Side-chain choices in a minibinder against a Sporichthya ester cyclase

Target, a Sporichthya ester cyclase or one domain of it: MSENVAAVEAALECLNKGDLDGYMALYSADAQFVGYPADVPANVAGVKAFYAGLLAGIPDLDVEAIDIFAAGARVVVRFAITGHHEGELLGAARTGHAISFEGLSILYFQDGKVAHRVTRSDENALLVQIGIIPTPSSTSG

Starting binder, 69 residues: SSDEAQREFQRRLEEILDKLDEVIEADNGNADSEEIQELMEELLLLLEMNRENPEGNESFFAIFRREEQ

Modelled complex:
């Protein structure tokens, strides 16, 4: 097990307990972020606020590392996020709907901390699930 | 063999990531590069093949089509 993989797994355990400070300790203070929504400042403070919003909107948020692999100082994580929409999220009032979406990230380690993260996630699935955009099927009744 | 398959997976993983590193460096971290998008799709496919994922997984394309759809 790579020490970097172990660090990512430990950080995800913190996030799954709602310990956002413990999760954010994975990142260096000047970490750069790529692939977050355009209205999220691409820095530690902006990303922390984004996750605080997720936790407020999805109090039972759980992140599972479906795939996690090290390649030198890089860690690749394919993740699944689950929970229920029980608080305000992205401007949408709680719906009680189940949340389930996946993403892919590359985490670039330097000196034991993540200095750069490149991510893509299925944010459209989230937006459908919380009712911001319509479902693709007309039979979703 | 199983060991040979895992070495090939690791080699392909590193190859894709090395290409990503080069593109990110050349573009000054431009998140919306079509080249980054294509490499991230290639990476996801590699991970899915390593796990023998179900065919016709539409969520794969939804992950990478946030701007074009």
């Amino acid at each position: 097990m790579s020490e970097n993989v172990a660090a990512v797994e430990a950080a995800l355990e913190c996030l799954n307990k709602g310990d956002l400070d413990g999760y954010m300790a994975l990142y260096s203070a000047d970490a750069q972020f790529v692939g977050y929504p355009a209205d999220v400042p691409a820095n530690v403070a902006g990303v922390k606020a984004f996750y605080a919003g997720l936790l407020a909107g999805i109090p039972d948020l759980d992140v599972e590392a479906i795939d996690i692999f090290a390649a030198g100082a890089r860690v690749v994580v394919r993740f699944a996020i689950t929970g229920h929409h029980e608080g305000e999220l992205l401007g949408a009032a709680r719906t009680g709907h189940a949340i389930s979406f996946e993403g892919l990230s590359i985490l670039y380690f330097q000196d034991g901390k993540v200095a750069h993260r490149v991510t893509r996630s299925d944010e459209n699935a989230l937006l459908v699930q919380i009712g911001i955009i319509p479902t693709p099927s007309s039979t979703s009744g | 063999s199983s060991d040979e398959a895992q070495r090939e997976f690791q080699r392909r993983l590193e190859e894709i990531l090395d290409k990503l590193d080069e593109v990110i460096e050349a573009d000054n971290g431009n998140a919306d590069s079509e080249e980054i998008q294509e490499l991230m799709e290639e990476l996801l496919l590699l991970l899915e093949m390593n796990r023998e994922n179900p065919e016709g997984n539409e969520s794969f394309f939804a992950i990478f089509r946030r701007e074009e759809q």

The site lies mostly on the target's strands, where hydrophobic F69, V76, L104, I106, Y108 and V118 sit among charged D67, R74, R78 and R120. The binder covers it mainly with its first two helices. All structures and binding outcomes here come from computation, not measurement. Mutations are always in the binder, and each step is compared with the running best, initially the starting sequence.

Q: What does E48I/N50H, in helix 2, do?

A: Computed binding goes up. Binder E48 and N50 only graze target R78 and F69, whereas I48 packs against R78 and H50 against F69. Isoleucine plausibly suits arginine's hydrocarbon stem, and histidine offers a ring to a ring, though their shares cannot be separated. Binder Q37 loses its hydrogen bond to target R120. Both mutations enter the running best.

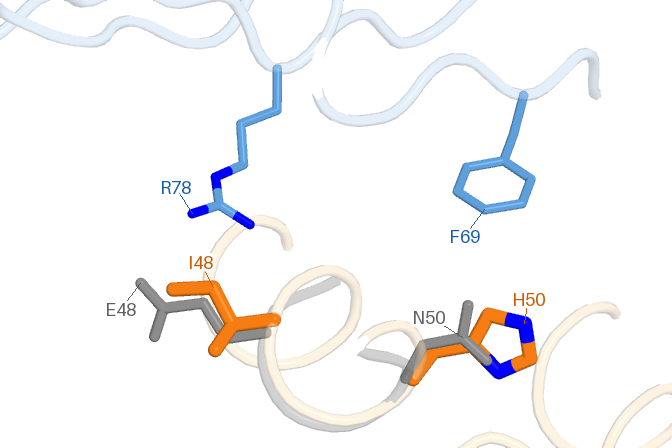
E48I/N50H beside target F69 and R78, with old side chains gray, new ones orange and target residues blue. Here and below, any dashes link polar atoms that lie close in one sampled model; some don't hold up in repeat predictions, and the text doesn't count them.

Q: How does L17Y/D21A/L43N, spanning helices 1 and 2, fare?

A: It is predicted to impair binding, and the binder docks differently. Binder position 17 leaves target R74, V76 and I106 for D67 and F69, hydrogen-bonding to D67. Alanine cannot keep D21's salt bridge to target R74 or hydrogen bond to Y108. Polar N43 retains target L104 but loses V76 and I106. Together these losses probably undo the original seating.

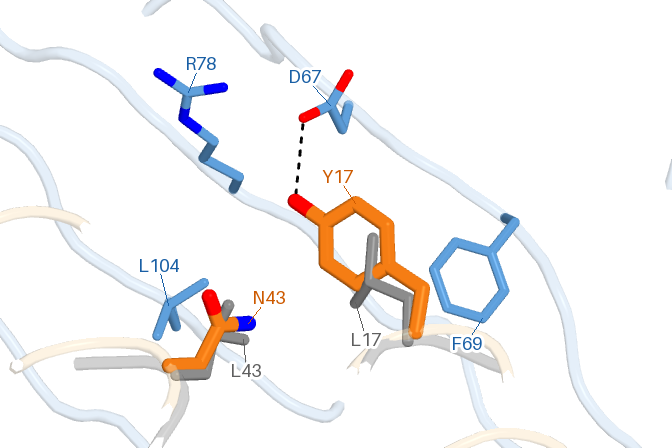
L17Y and L43N near target D67, F69, R78 and L104, with the old binder overlaid on the new pose.

Q: What follows from L43F/L44V/H50M in helix 2?

A: A large predicted loss, with a shifted pose. Binder F43 trades target I106 for F69, V44 moves from R78 to L104, and M50 lets go of F69. Binder F9 and L17 also lose packing. All the new residues are hydrophobic, so shape seems to matter as well as greasiness.

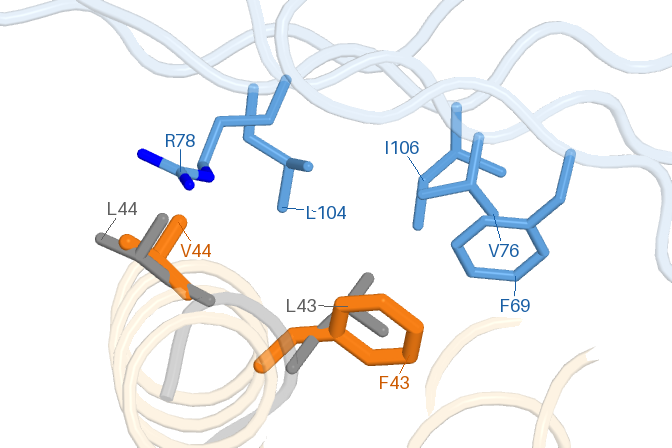
L43F/L44V with target F69, V76, R78, L104 and I106.

Q: What about F9M in helix 1, with L44H/I48Y in helix 2?

A: The variant is predicted to bind more weakly. Binder M9 still meets target F69, and H44 keeps R78 while adding G103, L104 and a hydrogen bond to E102. Binder E41 also gains a salt bridge to target R120. However, Y48 only brushes R78 and H50 leaves F69, suggesting that the polar gains do not repay the lost packing.

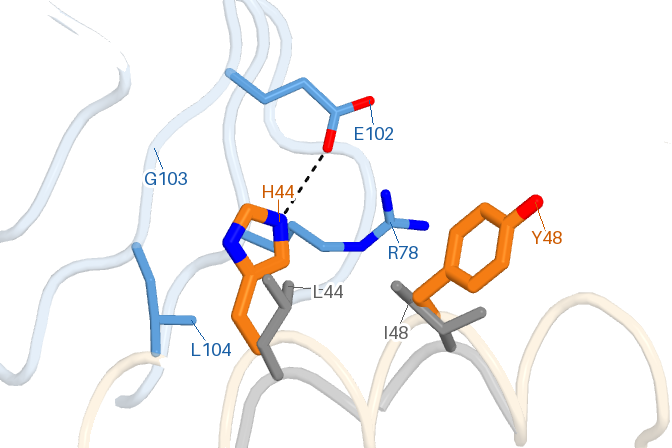
L44H/I48Y with target R78, E102, G103 and L104.

Q: How does the calculation treat F9L/E14Q in helix 1?

A: It strongly disfavors the pair, and the pose shifts. Binder F9 rests on target F69, but L9 finds no stable partner. Position 14 is marginal to the interface as either residue. Losing the aromatic contact is a plausible cause, although removing a negative charge near target R74 may contribute.

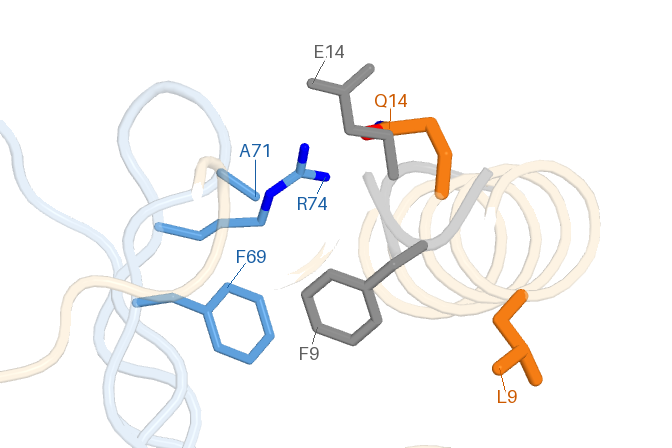
F9L/E14Q near target F69, A71 and R74.

Q: What happens with I24E in helix 1 and R51I in helix 2?

A: Computed binding falls sharply. Binder E24 improves on isoleucine's light touch, packing against target H116 and V118 and hydrogen-bonding to H116. But I51 merely rests on target D67, where R51 makes a salt bridge and also hydrogen-bonds to the I66 backbone. Losing that polar anchor, or placing a charge beside V118, could explain the drop.

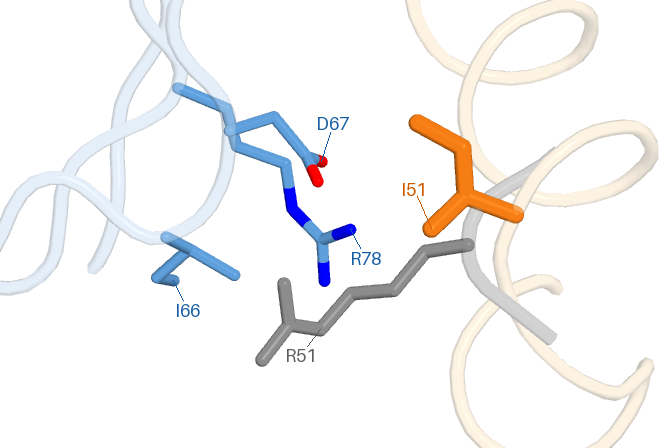
R51I with target I66, D67 and R78.

Q: What is the effect of L17E/D18R in helix 1?

A: It is predicted to impair binding severely, and no reliable pose emerges, so the new contacts are unknown. Binder L17 lies on target R74, V76 and I106, and D18 pairs with R74. The mutations would presumably bury a charge and turn an attraction into a repulsion.

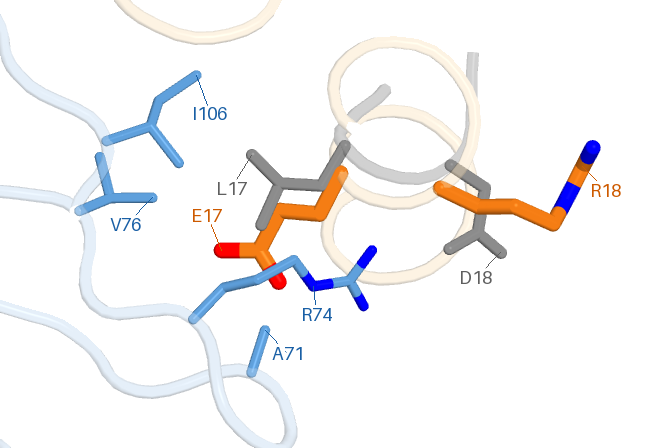
L17E/D18R overlaid on the earlier design's pose, near target A71, R74, V76 and I106.

Q: Where does F9A/L47Y, across helices 1 and 2, lead?

A: To a large predicted loss, with the binder's placement uncertain. In the running best, binder F9 and L47 both contact target F69, and L47 also meets D67. Alanine may leave a gap while tyrosine crowds the site, but there is no dependable structure to confirm this.

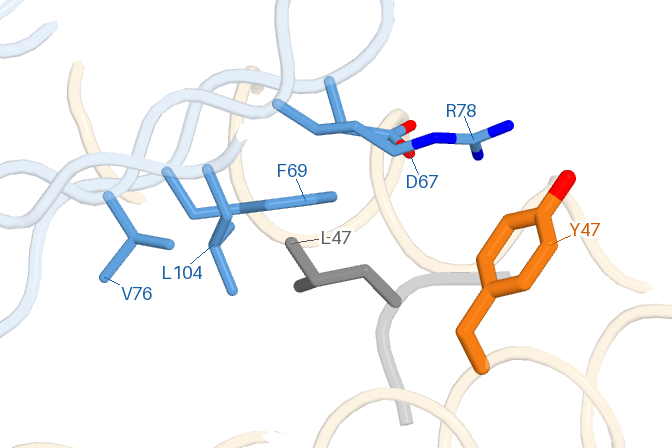
L47Y overlaid on the earlier design's pose, near target D67, F69 and R78.

Q: How does L17I in helix 1 fare with L47N/I48M in helix 2?

A: Computed binding goes down steeply. Binder I17 contacts target A71 and R74 but loses V76 and I106, perhaps because it branches closer to the backbone than leucine. N47 keeps target F69 but offers it a polar group, and M48 leaves R78. Binder D18's salt bridge to target R74 also disappears.

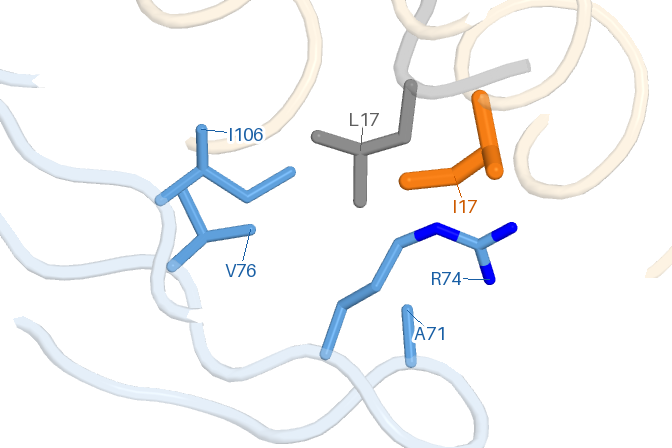
L17I with target A71, R74, V76 and I106.

Q: What comes of L20I/I24L in helix 1, with I36L in helix 2?

A: The variant is predicted to bind more tightly. Glancing contacts become real packing: binder I20 on target I106, and L24 on Y108 and V118. L36 just reaches target V34 and V118, where I36 has no lasting contact. These swaps preserve size and chemistry, so better-fitting branching is the likely reason. All three join the running best.

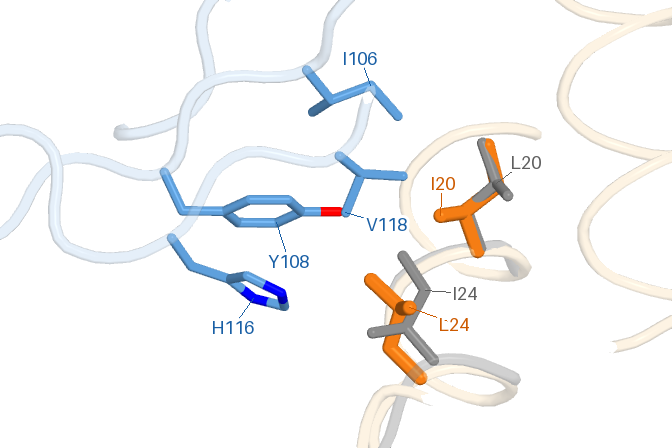
L20I/I24L with target I106, Y108, H116 and V118.

Q: What does Q37R/E41D in helix 2 do, together with N57D in a loop?

A: Computed binding is essentially unchanged. Binder D41 forms a salt bridge with target R120 that E41 lacks. R37 packs against R120 as Q37 does, but brings a like charge close, so the effects may cancel. Position 57 stays clear of the target. The running best stands.

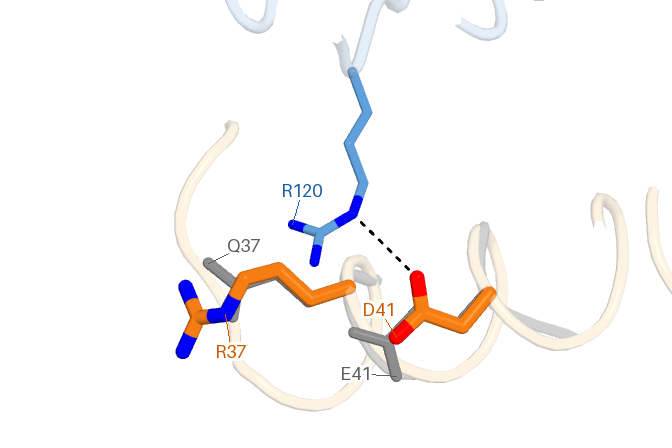
Q37R/E41D beside target R120.

Q: How about Q10T/I20Y in helix 1, with M40I in helix 2?

A: These are heavily disfavored by the calculation. Binder M40 spans target L104, I106, V118 and R120, while the shorter I40 misses I106 and V118. Y20 stays on target I106, but its bulk may be why binder L24 loses Y108 and V118. T10 gives up only faint contact with target A70 and A71.

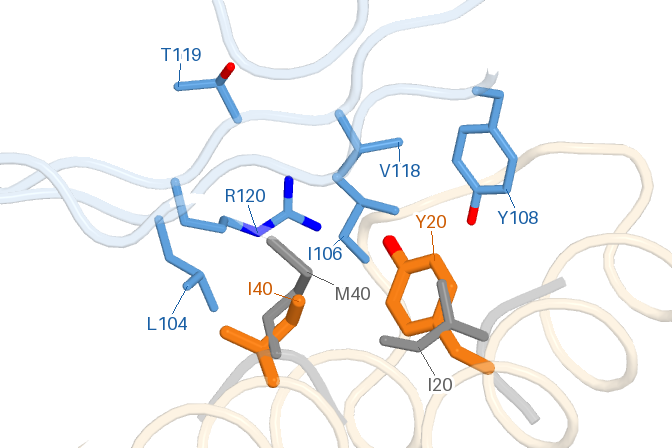
I20Y/M40I with target L104, I106, Y108, V118 and R120.

Q: What results from L17F/D18V in helix 1 and M40F in helix 2?

A: Much weaker binding is predicted. Binder F17 and F40 keep their predecessors' partners and add target A71 and T119, respectively. Yet V18 cannot form the salt bridge to target R74, and binder D21, L43 and H50 lose packing on Y108, V76 and F69. The rings may prop the helices away from their other partners.

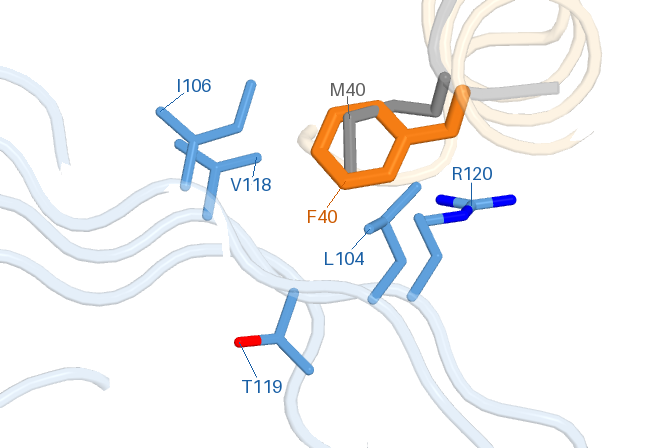
M40F with target L104, I106, V118, T119 and R120.

Q: What does Q37R/E41D do without N57D?

A: Predicted binding holds about level. Binder D41 again pairs with target R120, while R37 sets a positive charge beside it. The matching outcome suggests that N57D matters little. Neither mutation is kept.

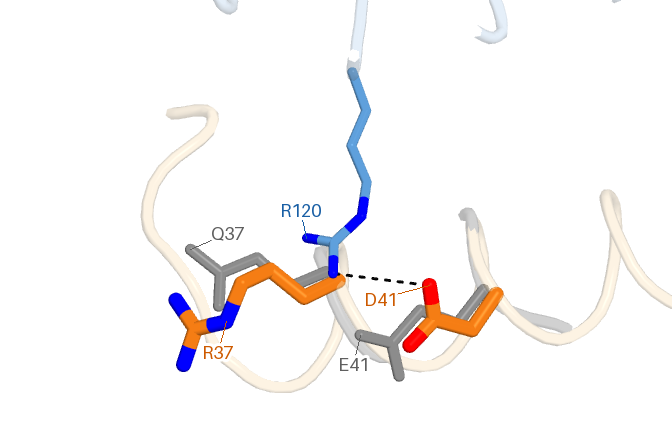
Q37R/E41D and target R120.

Q: What is the outcome of E14K/I20A in helix 1, with L47E in helix 2?

A: A large predicted loss. Binder K14 loses a slight contact with target A71 and R74, and little A20 hardly reaches I106. E47 exchanges packing on target F69 for a salt bridge to R78, but sits near the like-charged D67. Binder R51's bridge to D67 also breaks, so the new ion pair seems poor compensation.

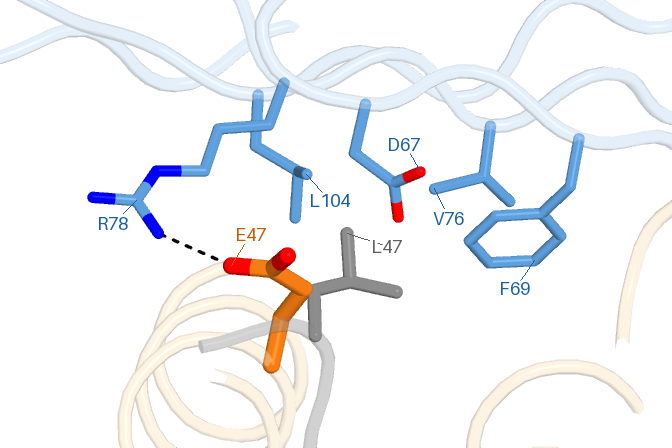
L47E with target D67, F69 and R78.

Q: How does L44Q/L47D in helix 2 compare?

A: Computed binding goes down. Binder Q44 leaves target R78 to pack on L104 and hydrogen-bond to R120. D47, like E47, bridges to R78 but abandons F69 and approaches D67's negative charge. Binder H50 loses F69 too. Polar contacts again appear not to replace leucine packing.

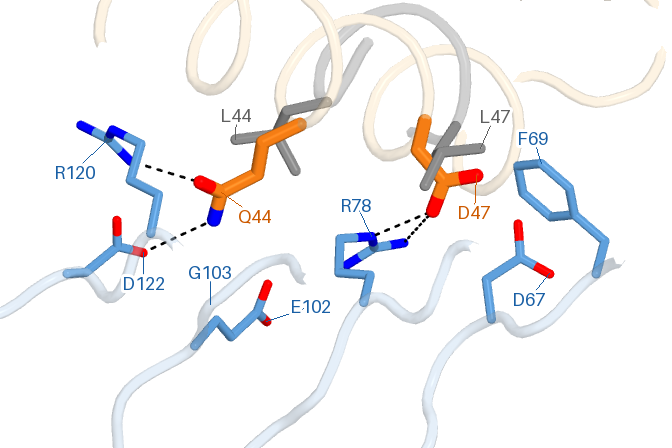
L44Q/L47D with target D67, F69, R78 and R120.

The best design overall carries L20I/I24L/I36L/E48I/N50H, with a large predicted gain over the start and a confidently modelled interface.

Final binder: SSDEAQREFQRRLEEILDKIDEVLEADNGNADSEELQELMEELLLLLIMHRENPEGNESFFAIFRREEQ

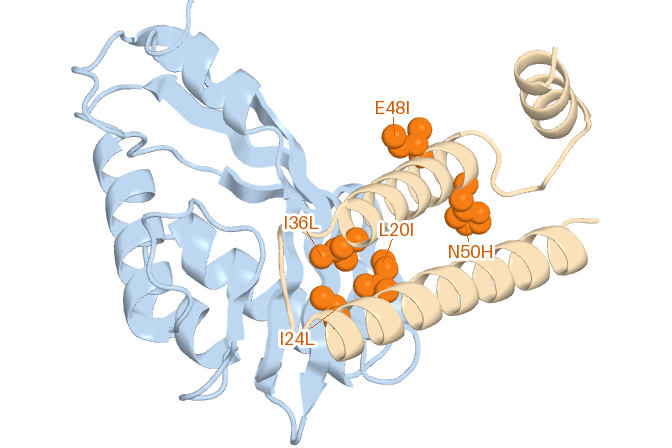
The final complex, target pale blue and binder pale orange, with side chains that differ from the start as orange spheres.

The predictions favor closely fitted hydrophobic side chains across this target's strands, though mutations come in groups and each position's role is inferred. Binder L17, I20, L24, M40 and L43 cover target V76, L104, I106, Y108 and V118. Binder F9, L47 and H50 gather around target F69, while L44 and I48 lie against R78. The favored polar anchors are binder acids D18 and D21 facing target R74, with D21 also bonding to Y108, and binder R51 facing target D67 and the I66 backbone.

The calculation tolerates the tested changes at binder 37, 41 and 57. It disfavors variants that remove those anchors, lose the ring at 9, put aromatic rings at 17, 20, 40, 43 or 47, or place polar side chains at 17, 43, 44 or 47, even when they form new hydrogen bonds or salt bridges.